# Nanobody recognition of a DUF2249 domain-containing protein

Target, a DUF2249 domain-containing protein: MADLQLDLRGLAPPEPMERILQWLDAASAGETLLAHLPHTPYPLYDHLRLRRCHWECAEQADGSALLCVQRD

Starting nanobody: QVQLVESGGGVVQTGDSLMLSCTVSGHFFEVLAMGWFRQTPRKQREFVAAINSRGTTTIYGNSVKGRFTVSRDNAKNMVYLRMNSLKPEDTAVYFCAVRYFFHPGSTEPKDYKYWGQGTQVTVSS

Computed backbone of the complex, before any changes:
Amino acid sequence: MADLQLDLRGLAPPEPMERILQWLDAASAGETLLAHLPHTPYPLYDHLRLRRCHWECAEQADGSALLCVQRD
Amino acid sequence: QVQLVESGGGVVQTGDSLMLSCTVSGHFFEVLAMGWFRQTPRKQREFVAAINSRGTTTIYGNSVKGRFTVSRDNAKNMVYLRMNSLKPEDTAVYFCAVRYFFHPGSTEPKDYKYWGQGTQVTVSS
Repeated sequence: MADLQLDLRGLAPPEPMERILQWLDAASAGETLLAHLPHTPYPLYDHLRLRRCHWECAEQADGSALLCVQRD
Repeated sequence: QVQLVESGGGVVQTGDSLMLSCTVSGHFFEVLAMGWFRQTPRKQREFVAAINSRGTTTIYGNSVKGRFTVSRDNAKNMVYLRMNSLKPEDTAVYFCAVRYFFHPGSTEPKDYKYWGQGTQVTVSS
């Protein structure tokens, strides 16, 4: 499956988190999502830890965040 | 889409230095790992160097260790390859490429998702 890139800035909580988790729960092993989030997604990390995935996050100077998540 | 454009190639003499640049478009550069590869017309694409997303870990192909340095500037969306002590054997098209998540053991072209068009480096004897 082709990788997915989402710009989720402008969405209010909890919608950015819900979109990422919805994608992740439907993803196959090896599938990757890139997302631009309105804020550093601290609440999301607990949910990611409970799933088979790994991720990397880069905080941006404007307060937004870039996230790369791959389903294991 | 991630688009990559290499620049800085050219014709130089044995012993010269040259710096290649790779501009990476799109929003996600700061979470991507980067690699440099090179190819001659009759050979498979050869691994040159890789660097993690933060720029803190690098790996090099055996043929270039000690001569080449990979670096990145995340504020400018740029990856660099500084090539010192160039030899005729370094003549090739050089490609930058991106992958998700850095892995020190991954030096295979198949592990990289998006590729630039390449820039020619020619080293005269």

All structures and binding outcomes described here come from a structure prediction model, not from measurement.

Round 1. The swap Glu30→Asp, in the nanobody's CDR1, scores above the starting design. Both side chains hydrogen-bond to the target's Gln60, so the contacts alone do not explain the gain. Aspartate is shorter by a methylene group and may give up less flexibility in making the same bond. This variant becomes the template, the best design so far, on which further swaps are made.

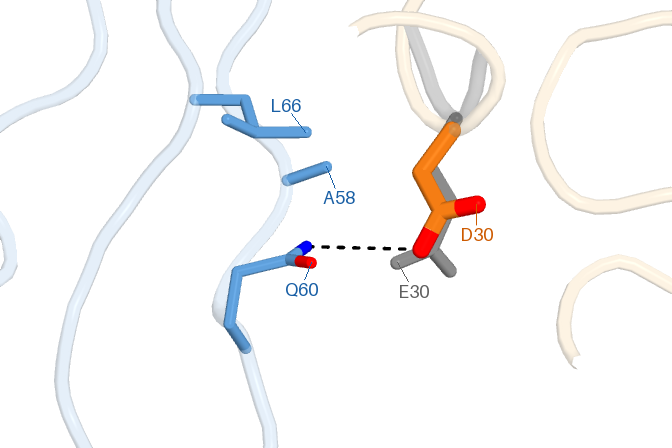
Glu30→Asp beside target Ala58, Gln60 and Leu66, with the old side chain in gray, the new one in orange and target residues in blue. In every panel, a dashed line is a polar contact in that particular model; some don't hold up in repeat predictions, and the text doesn't count them.

Round 2. Asp30→Leu, with Tyr100→Phe and Glu108→Gly in CDR3, is expected to reduce affinity. Leu30 trades the hydrogen bond to target Gln60 for contact with Leu66. Phe100 still lies against target Asp3, Thr32, Leu34 and Cys68 but no longer hydrogen-bonds to Asp3, and position 108 has no lasting contact in either form. The lost bonds may outweigh a new one from binder Lys113 to the backbone of target Met1. The template is unchanged.

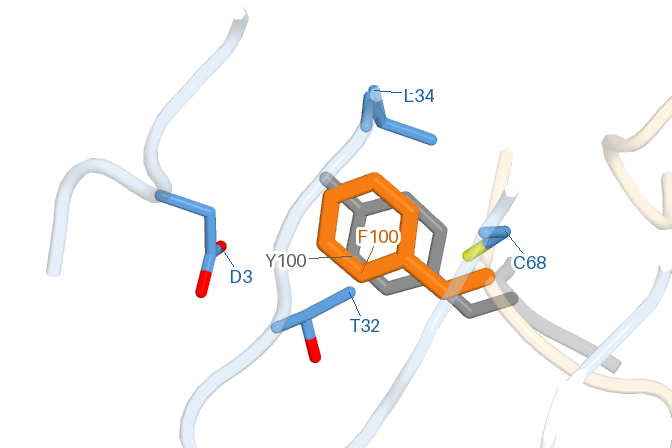
Tyr100→Phe with target Asp3, Thr32, Leu34 and Cys68.

Round 3. Pairing Ser53→Tyr in CDR2 with Phe101→Gln in CDR3 scores far below the template, and both swaps are dropped. The variant cannot be placed reliably on the target. In the template, Ser53 hydrogen-bonds to target Glu56, while Phe101 spans the strand residues His54, Trp55, Glu56, Cys68, Val69 and Gln70. A flexible, polar glutamine is probably a poor substitute for a ring covering so much surface.

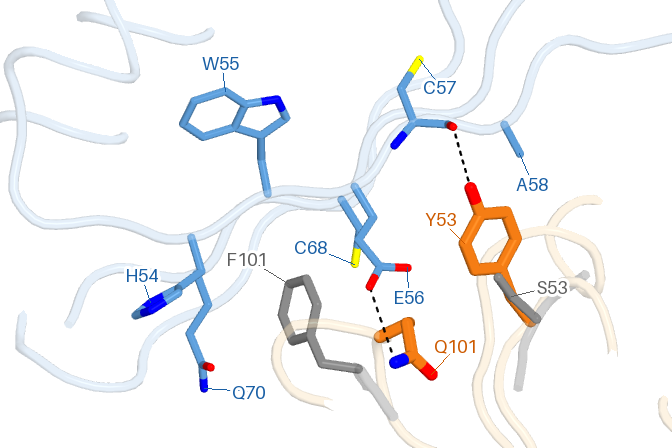
Phe101→Gln and Ser53→Tyr with target His54 through Ala58, Cys68 and Gln70.

Round 4. Phe28→Ile and Val31→Ile in CDR1, together with Tyr100→Lys, are predicted to be very harmful. No dependable complex emerges, so only the old contacts can be read. Phe28 rests on target Gln5, Leu34, Ala35, His36 and Leu66, and Val31 on Cys57, Ala58, Leu66 and Cys68. Removing both aromatic rings and bringing a charge near target Leu34 and Cys68 plausibly disrupts this largely nonpolar patch. The template stands.

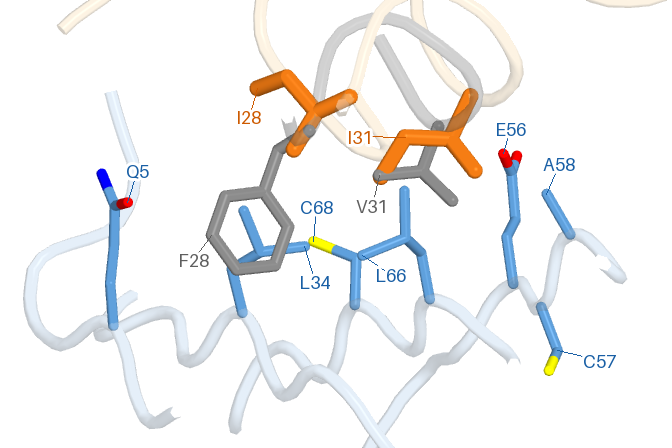
Val31→Ile and Phe28→Ile among target residues including Leu34, Cys57, Leu66 and Cys68.

Round 5. With Ser53→Asp and Arg54→Ile in CDR2, plus Tyr100→Phe, the design scores far below the template and is set aside. Its binding geometry is uncertain. Arg54 only grazes target Cys57 in the template, but Ser53 bonds to Glu56, where an aspartate would set one carboxylate against another. Repulsion, perhaps worsened by losing the neighboring arginine's positive charge, is a reasonable but untested explanation.

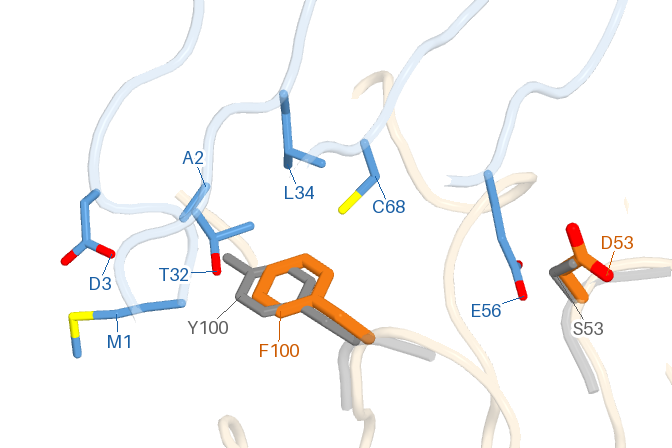
Tyr100→Phe and Ser53→Asp with target residues including Asp3, Leu34, Glu56 and Cys68.

Round 6. Phe28→Asp and Phe101→Asn are expected to reduce affinity sharply. The model finds no convincing arrangement for this variant, which is discarded. Both phenylalanines make broad contact with the target's strands in the template. Small polar replacements would cover less surface and cost more to remove from water, which likely accounts for the decline.

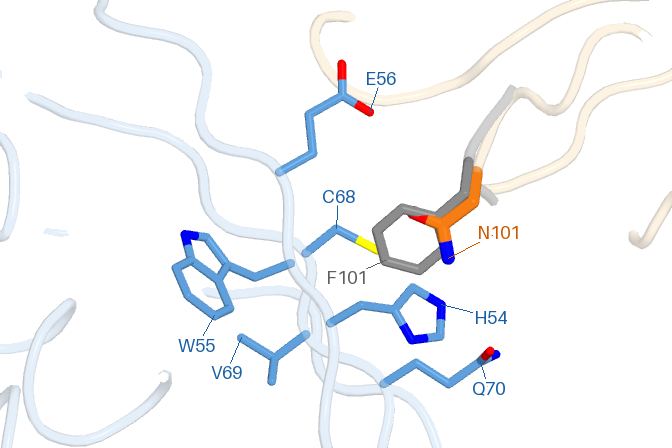
Phe101→Asn, with the variant laid onto the template's pose, beside target His54 through Glu56 and Cys68 through Gln70.

Round 7. On its own, Phe28→Ile scores below the template. Of the ring's target partners, Gln5, Leu34, Ala35, His36 and Leu66, isoleucine reaches only Leu34. The effect also spreads: binder Val31 loses target Cys57 and Ala58, and binder Tyr100 loses Leu34. Hydrophobicity alone therefore seems insufficient here, and the ring's reach and flat shape may help seat neighboring residues. Phe28 stays.

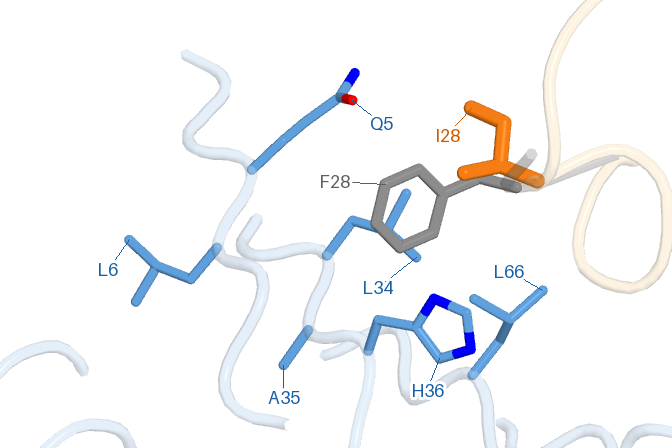
Phe28→Ile with target Gln5, Leu6, Leu34, Ala35, His36 and Leu66.

Round 8. The single swap Ser53→Tyr is predicted to be harmless, scoring about level with the template. Tyrosine gives up the hydrogen bond to target Glu56 but lies along Glu56, Cys57 and Ala58 and bonds to the Cys57 backbone. Binder Asp30 and Val31 add packing against target Gln60 and Glu56, respectively. The extra contact brings no clear advantage, so the template keeps Ser53. This tolerance points to Phe101→Gln as the likely main liability in round 3.

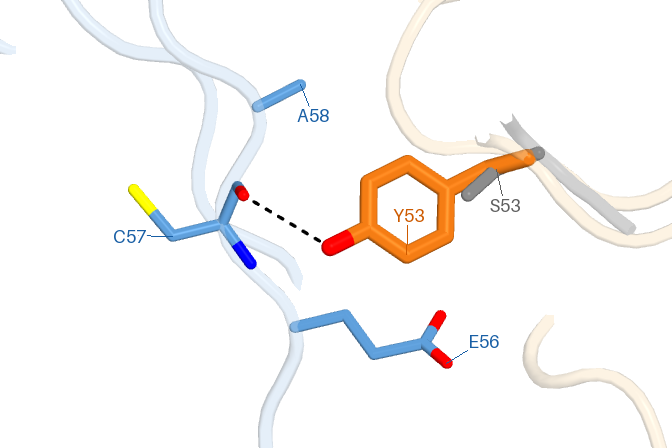
Ser53→Tyr beside target Glu56, Cys57 and Ala58.

Round 9. Phe28→Leu, Asp30→Val and the CDR3 swap Lys113→Tyr together score far below the template, and none is kept. The modelled complex is too uncertain to interpret. Leucine lacks the flat ring of Phe28, and valine's side chain cannot hydrogen-bond to target Gln60. These seem likelier causes than the change at Lys113, which only brushes target Met1 in the template.

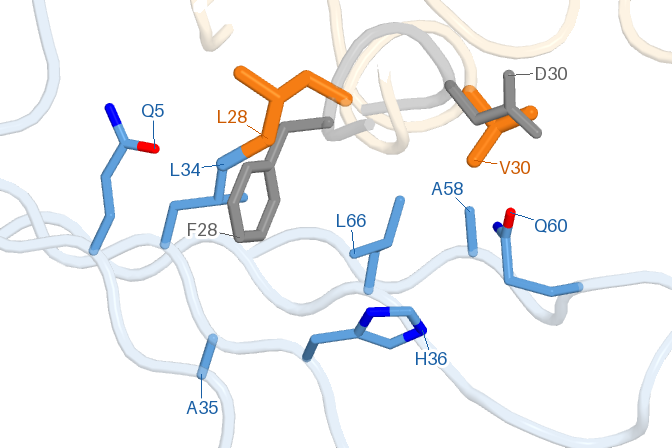
Phe28→Leu and Asp30→Val with target residues including Leu34, His36, Gln60 and Leu66.

Round 10. Tyr100→Phe, His103→Arg and Tyr114→Glu, all in CDR3, are expected to enhance affinity. Phe100 leaves target Asp3, retains Thr32, Leu34 and Cys68, and picks up Met1 and Ala2 at the N-terminus. Binder Val2, Leu32 and Val98 also close around Met1, although Phe28 loses target Gln5. Position 103 has no persistent contact before or after, and position 114 shifts a glancing contact from target Asp3 to Met1. Burial of the nonpolar methionine may explain the gain, but no single swap can be credited, especially as Tyr100→Phe also appears in rounds 2 and 5. All three enter the template.

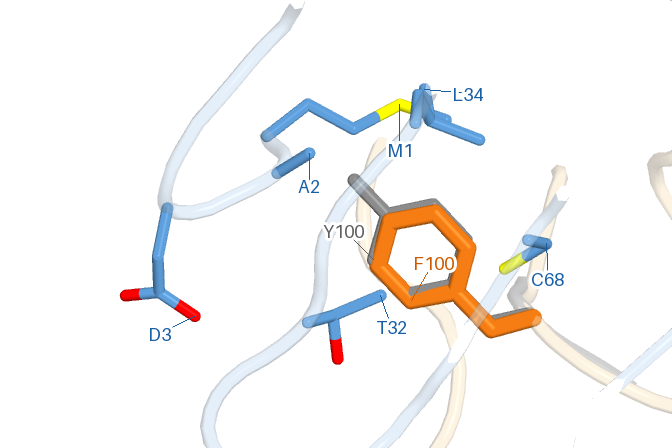
Tyr100→Phe with target Met1, Ala2, Asp3, Thr32, Leu34 and Cys68.

Round 11. The pair Phe101→Val and Glu114→Gln is predicted to be strongly harmful. From the broad target patch beneath Phe101, valine retains only His54. Position 114 still just grazes target Met1, while binder Leu32 loses contact with it. A new salt bridge from binder Arg103 to target Asp72 does not compensate, suggesting that the ring's coverage matters more than this charge pair. The template is retained.

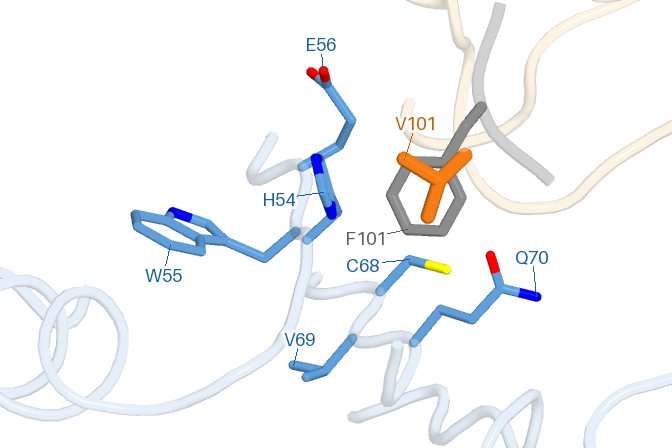
Phe101→Val with target His54, Trp55, Glu56, Cys68, Val69 and Gln70.

Round 12. A variant carrying Phe28→Thr, Phe100→Tyr and Glu114→Asp scores far below the template and goes no further. Thr28 holds target Leu34 but loses Ala35, His36 and Leu66. Tyr100 meets only target Thr32 and Cys68, without recovering its earlier bond to Asp3, and Asp114 makes no stable contact. Thinner packing at both 28 and 100 is the probable cause.

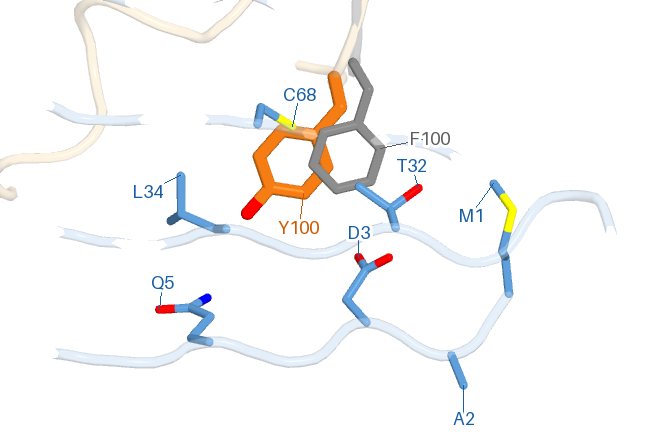
Phe100→Tyr among target residues including Met1, Asp3, Thr32, Leu34 and Cys68.

Round 13. Phe28→Tyr, Asp30→Ser and Phe100→Pro are expected to reduce affinity greatly. Tyr28 keeps most of the old ring's partners, exchanging target His36 for Gln5, while binder His27 gains packing and a hydrogen bond with His36. Ser30, however, loses the bond to target Gln60 and only skims the surface, and Pro100 touches just Thr32. Those losses seem the likelier explanation, leaving the merit of tyrosine at 28 unresolved. The template does not change.

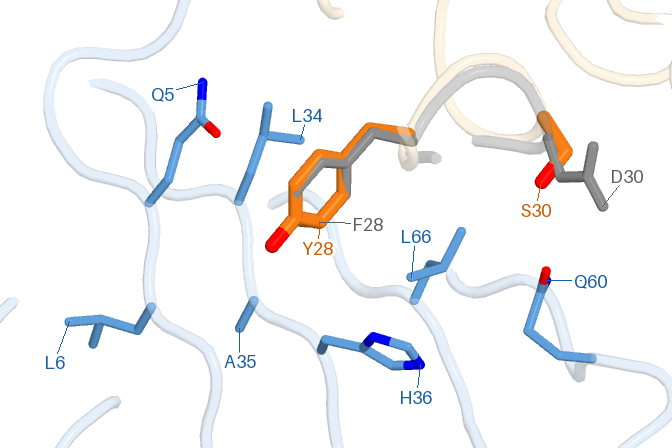
Phe28→Tyr and Asp30→Ser with target residues including Gln5, Leu34, His36 and Gln60.

Round 14. Combining Phe28→Ile with Asp30→Glu scores far below the template, so neither is adopted. Ile28 again reaches only target Leu34, while Glu30 preserves the bond to Gln60. Binder His27 gains contact with target Leu66, but Val31 loses Cys68 and Phe100 loses Leu34. The result agrees with rounds 1 and 7, which separately favor aspartate at 30 and phenylalanine at 28 over these replacements.

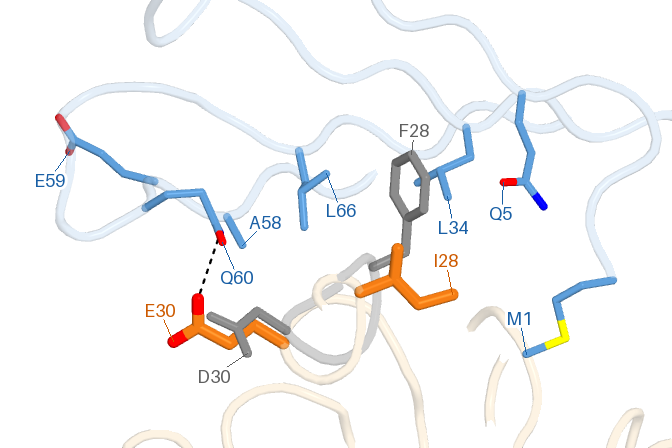
Phe28→Ile and Asp30→Glu beside target residues including Gln5, Leu34, Gln60 and Leu66.

Round 15. The swaps Phe28→Val and Val31→Phe are predicted to be severely harmful. No trustworthy pose results. In the template, Val31 nestles among target Glu56, Cys57, Ala58, Leu66 and Cys68, where a phenyl ring may be too bulky. Valine at 28 probably shares isoleucine's limited reach, so the two effects cannot be separated. Both swaps are dropped.

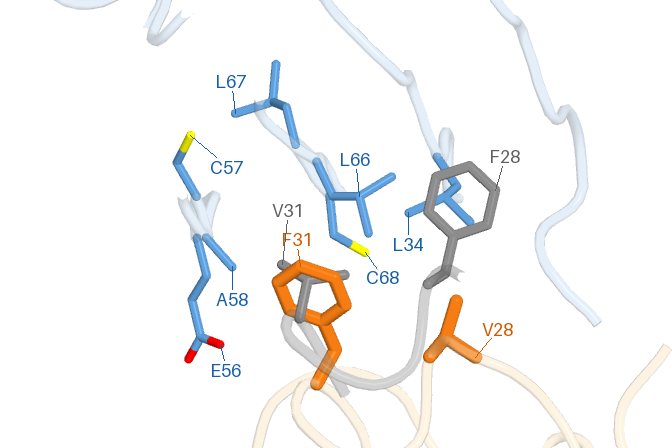
Val31→Phe and Phe28→Val with target Leu34, Glu56 through Ala58 and Leu66 through Cys68.

Round 16. Phe28→Ser, with Val98→Leu and Phe101→Leu in CDR3, scores far below the template, which remains in place. The variant's position on the target is unresolved. As in round 6, the rings at 28 and 101 are removed together, which could be enough to explain the result. The effect of enlarging Val98, a partner of target Met1, remains unknown.

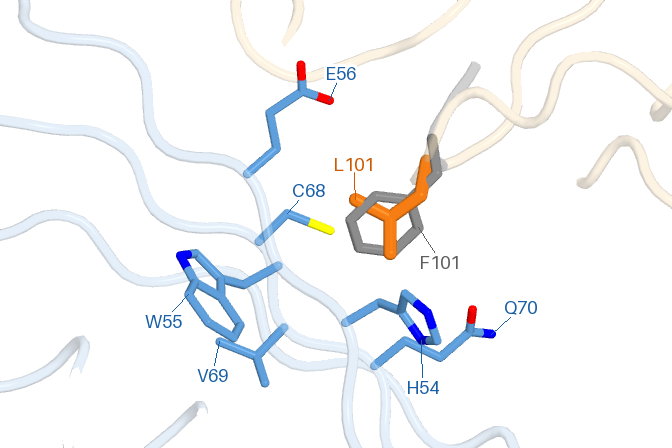
Phe101→Leu beside target His54 through Glu56 and Cys68 through Gln70.

Round 17. Asp30→Asn and Arg54→Asn are expected to enhance affinity, and both join the template. Asn30 keeps the hydrogen bond to target Gln60, so that bond appears not to need a charge. Asn54 gives up arginine's faint contact with target Cys57. Nearby, binder His27 gains packing and a hydrogen bond with target His36, and Phe28 regains Gln5. A better-seated CDR1 may underlie the improvement, though neither swap is tested alone.

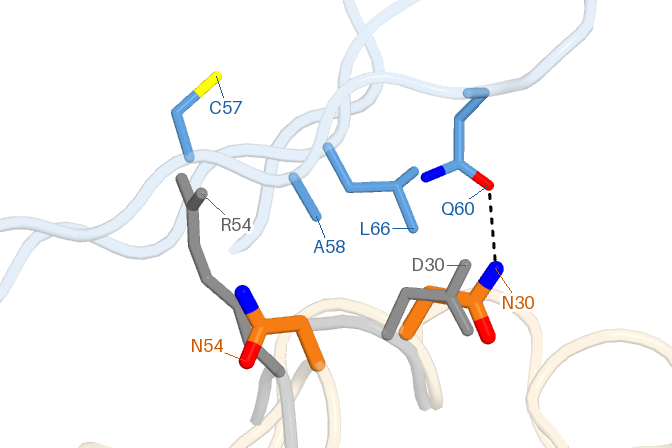
Asp30→Asn and Arg54→Asn with target Cys57, Ala58, Gln60 and Leu66.

The best design overall is the product of round 17. It carries Glu30→Asn, Arg54→Asn, Tyr100→Phe, His103→Arg and Tyr114→Glu, scores far above the starting nanobody, and has a confidently predicted interface.

Final nanobody: QVQLVESGGGVVQTGDSLMLSCTVSGHFFNVLAMGWFRQTPRKQREFVAAINSNGTTTIYGNSVKGRFTVSRDNAKNMVYLRMNSLKPEDTAVYFCAVRFFFRPGSTEPKDYKEWGQGTQVTVSS

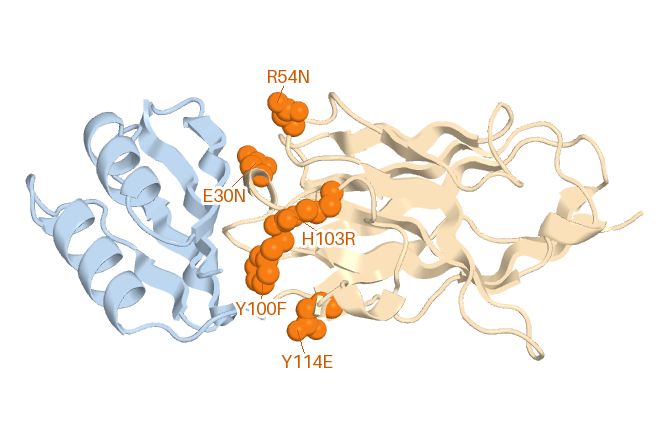
The whole final complex, with the target in pale blue, the nanobody in pale orange and side chains that differ from the start as orange spheres.

For this target, the predictions favor a binder that lays aromatic rings across the strands. Phe28 covers the target patch around Leu34, His36 and Leu66, and Phe101 covers His54 through Glu56 and Cys68 through Gln70, with compact Val31 touching both patches. Phe100, favored in the company of Arg103 and Glu114, links the strands to target Met1, which is also contacted by framework Val2 and by Leu32, Val98 and Lys113 in the binder's loops.

Around this core, the predictions favor polar partners: a short hydrogen-bonding side chain, asparagine or aspartate, at 30 for target Gln60, and serine or tyrosine at 53 beside Glu56. In the final model, binder His27 and Arg103 add hydrogen bonds to target His36 and His54, respectively. The changes to avoid are aliphatic or small polar residues at 28 and 101, of which only Phe28→Ile is tested alone. More tentatively, the combined swaps argue against nonpolar residues at 30, extra bulk at 31, an acid at 53, and lysine or proline at 100.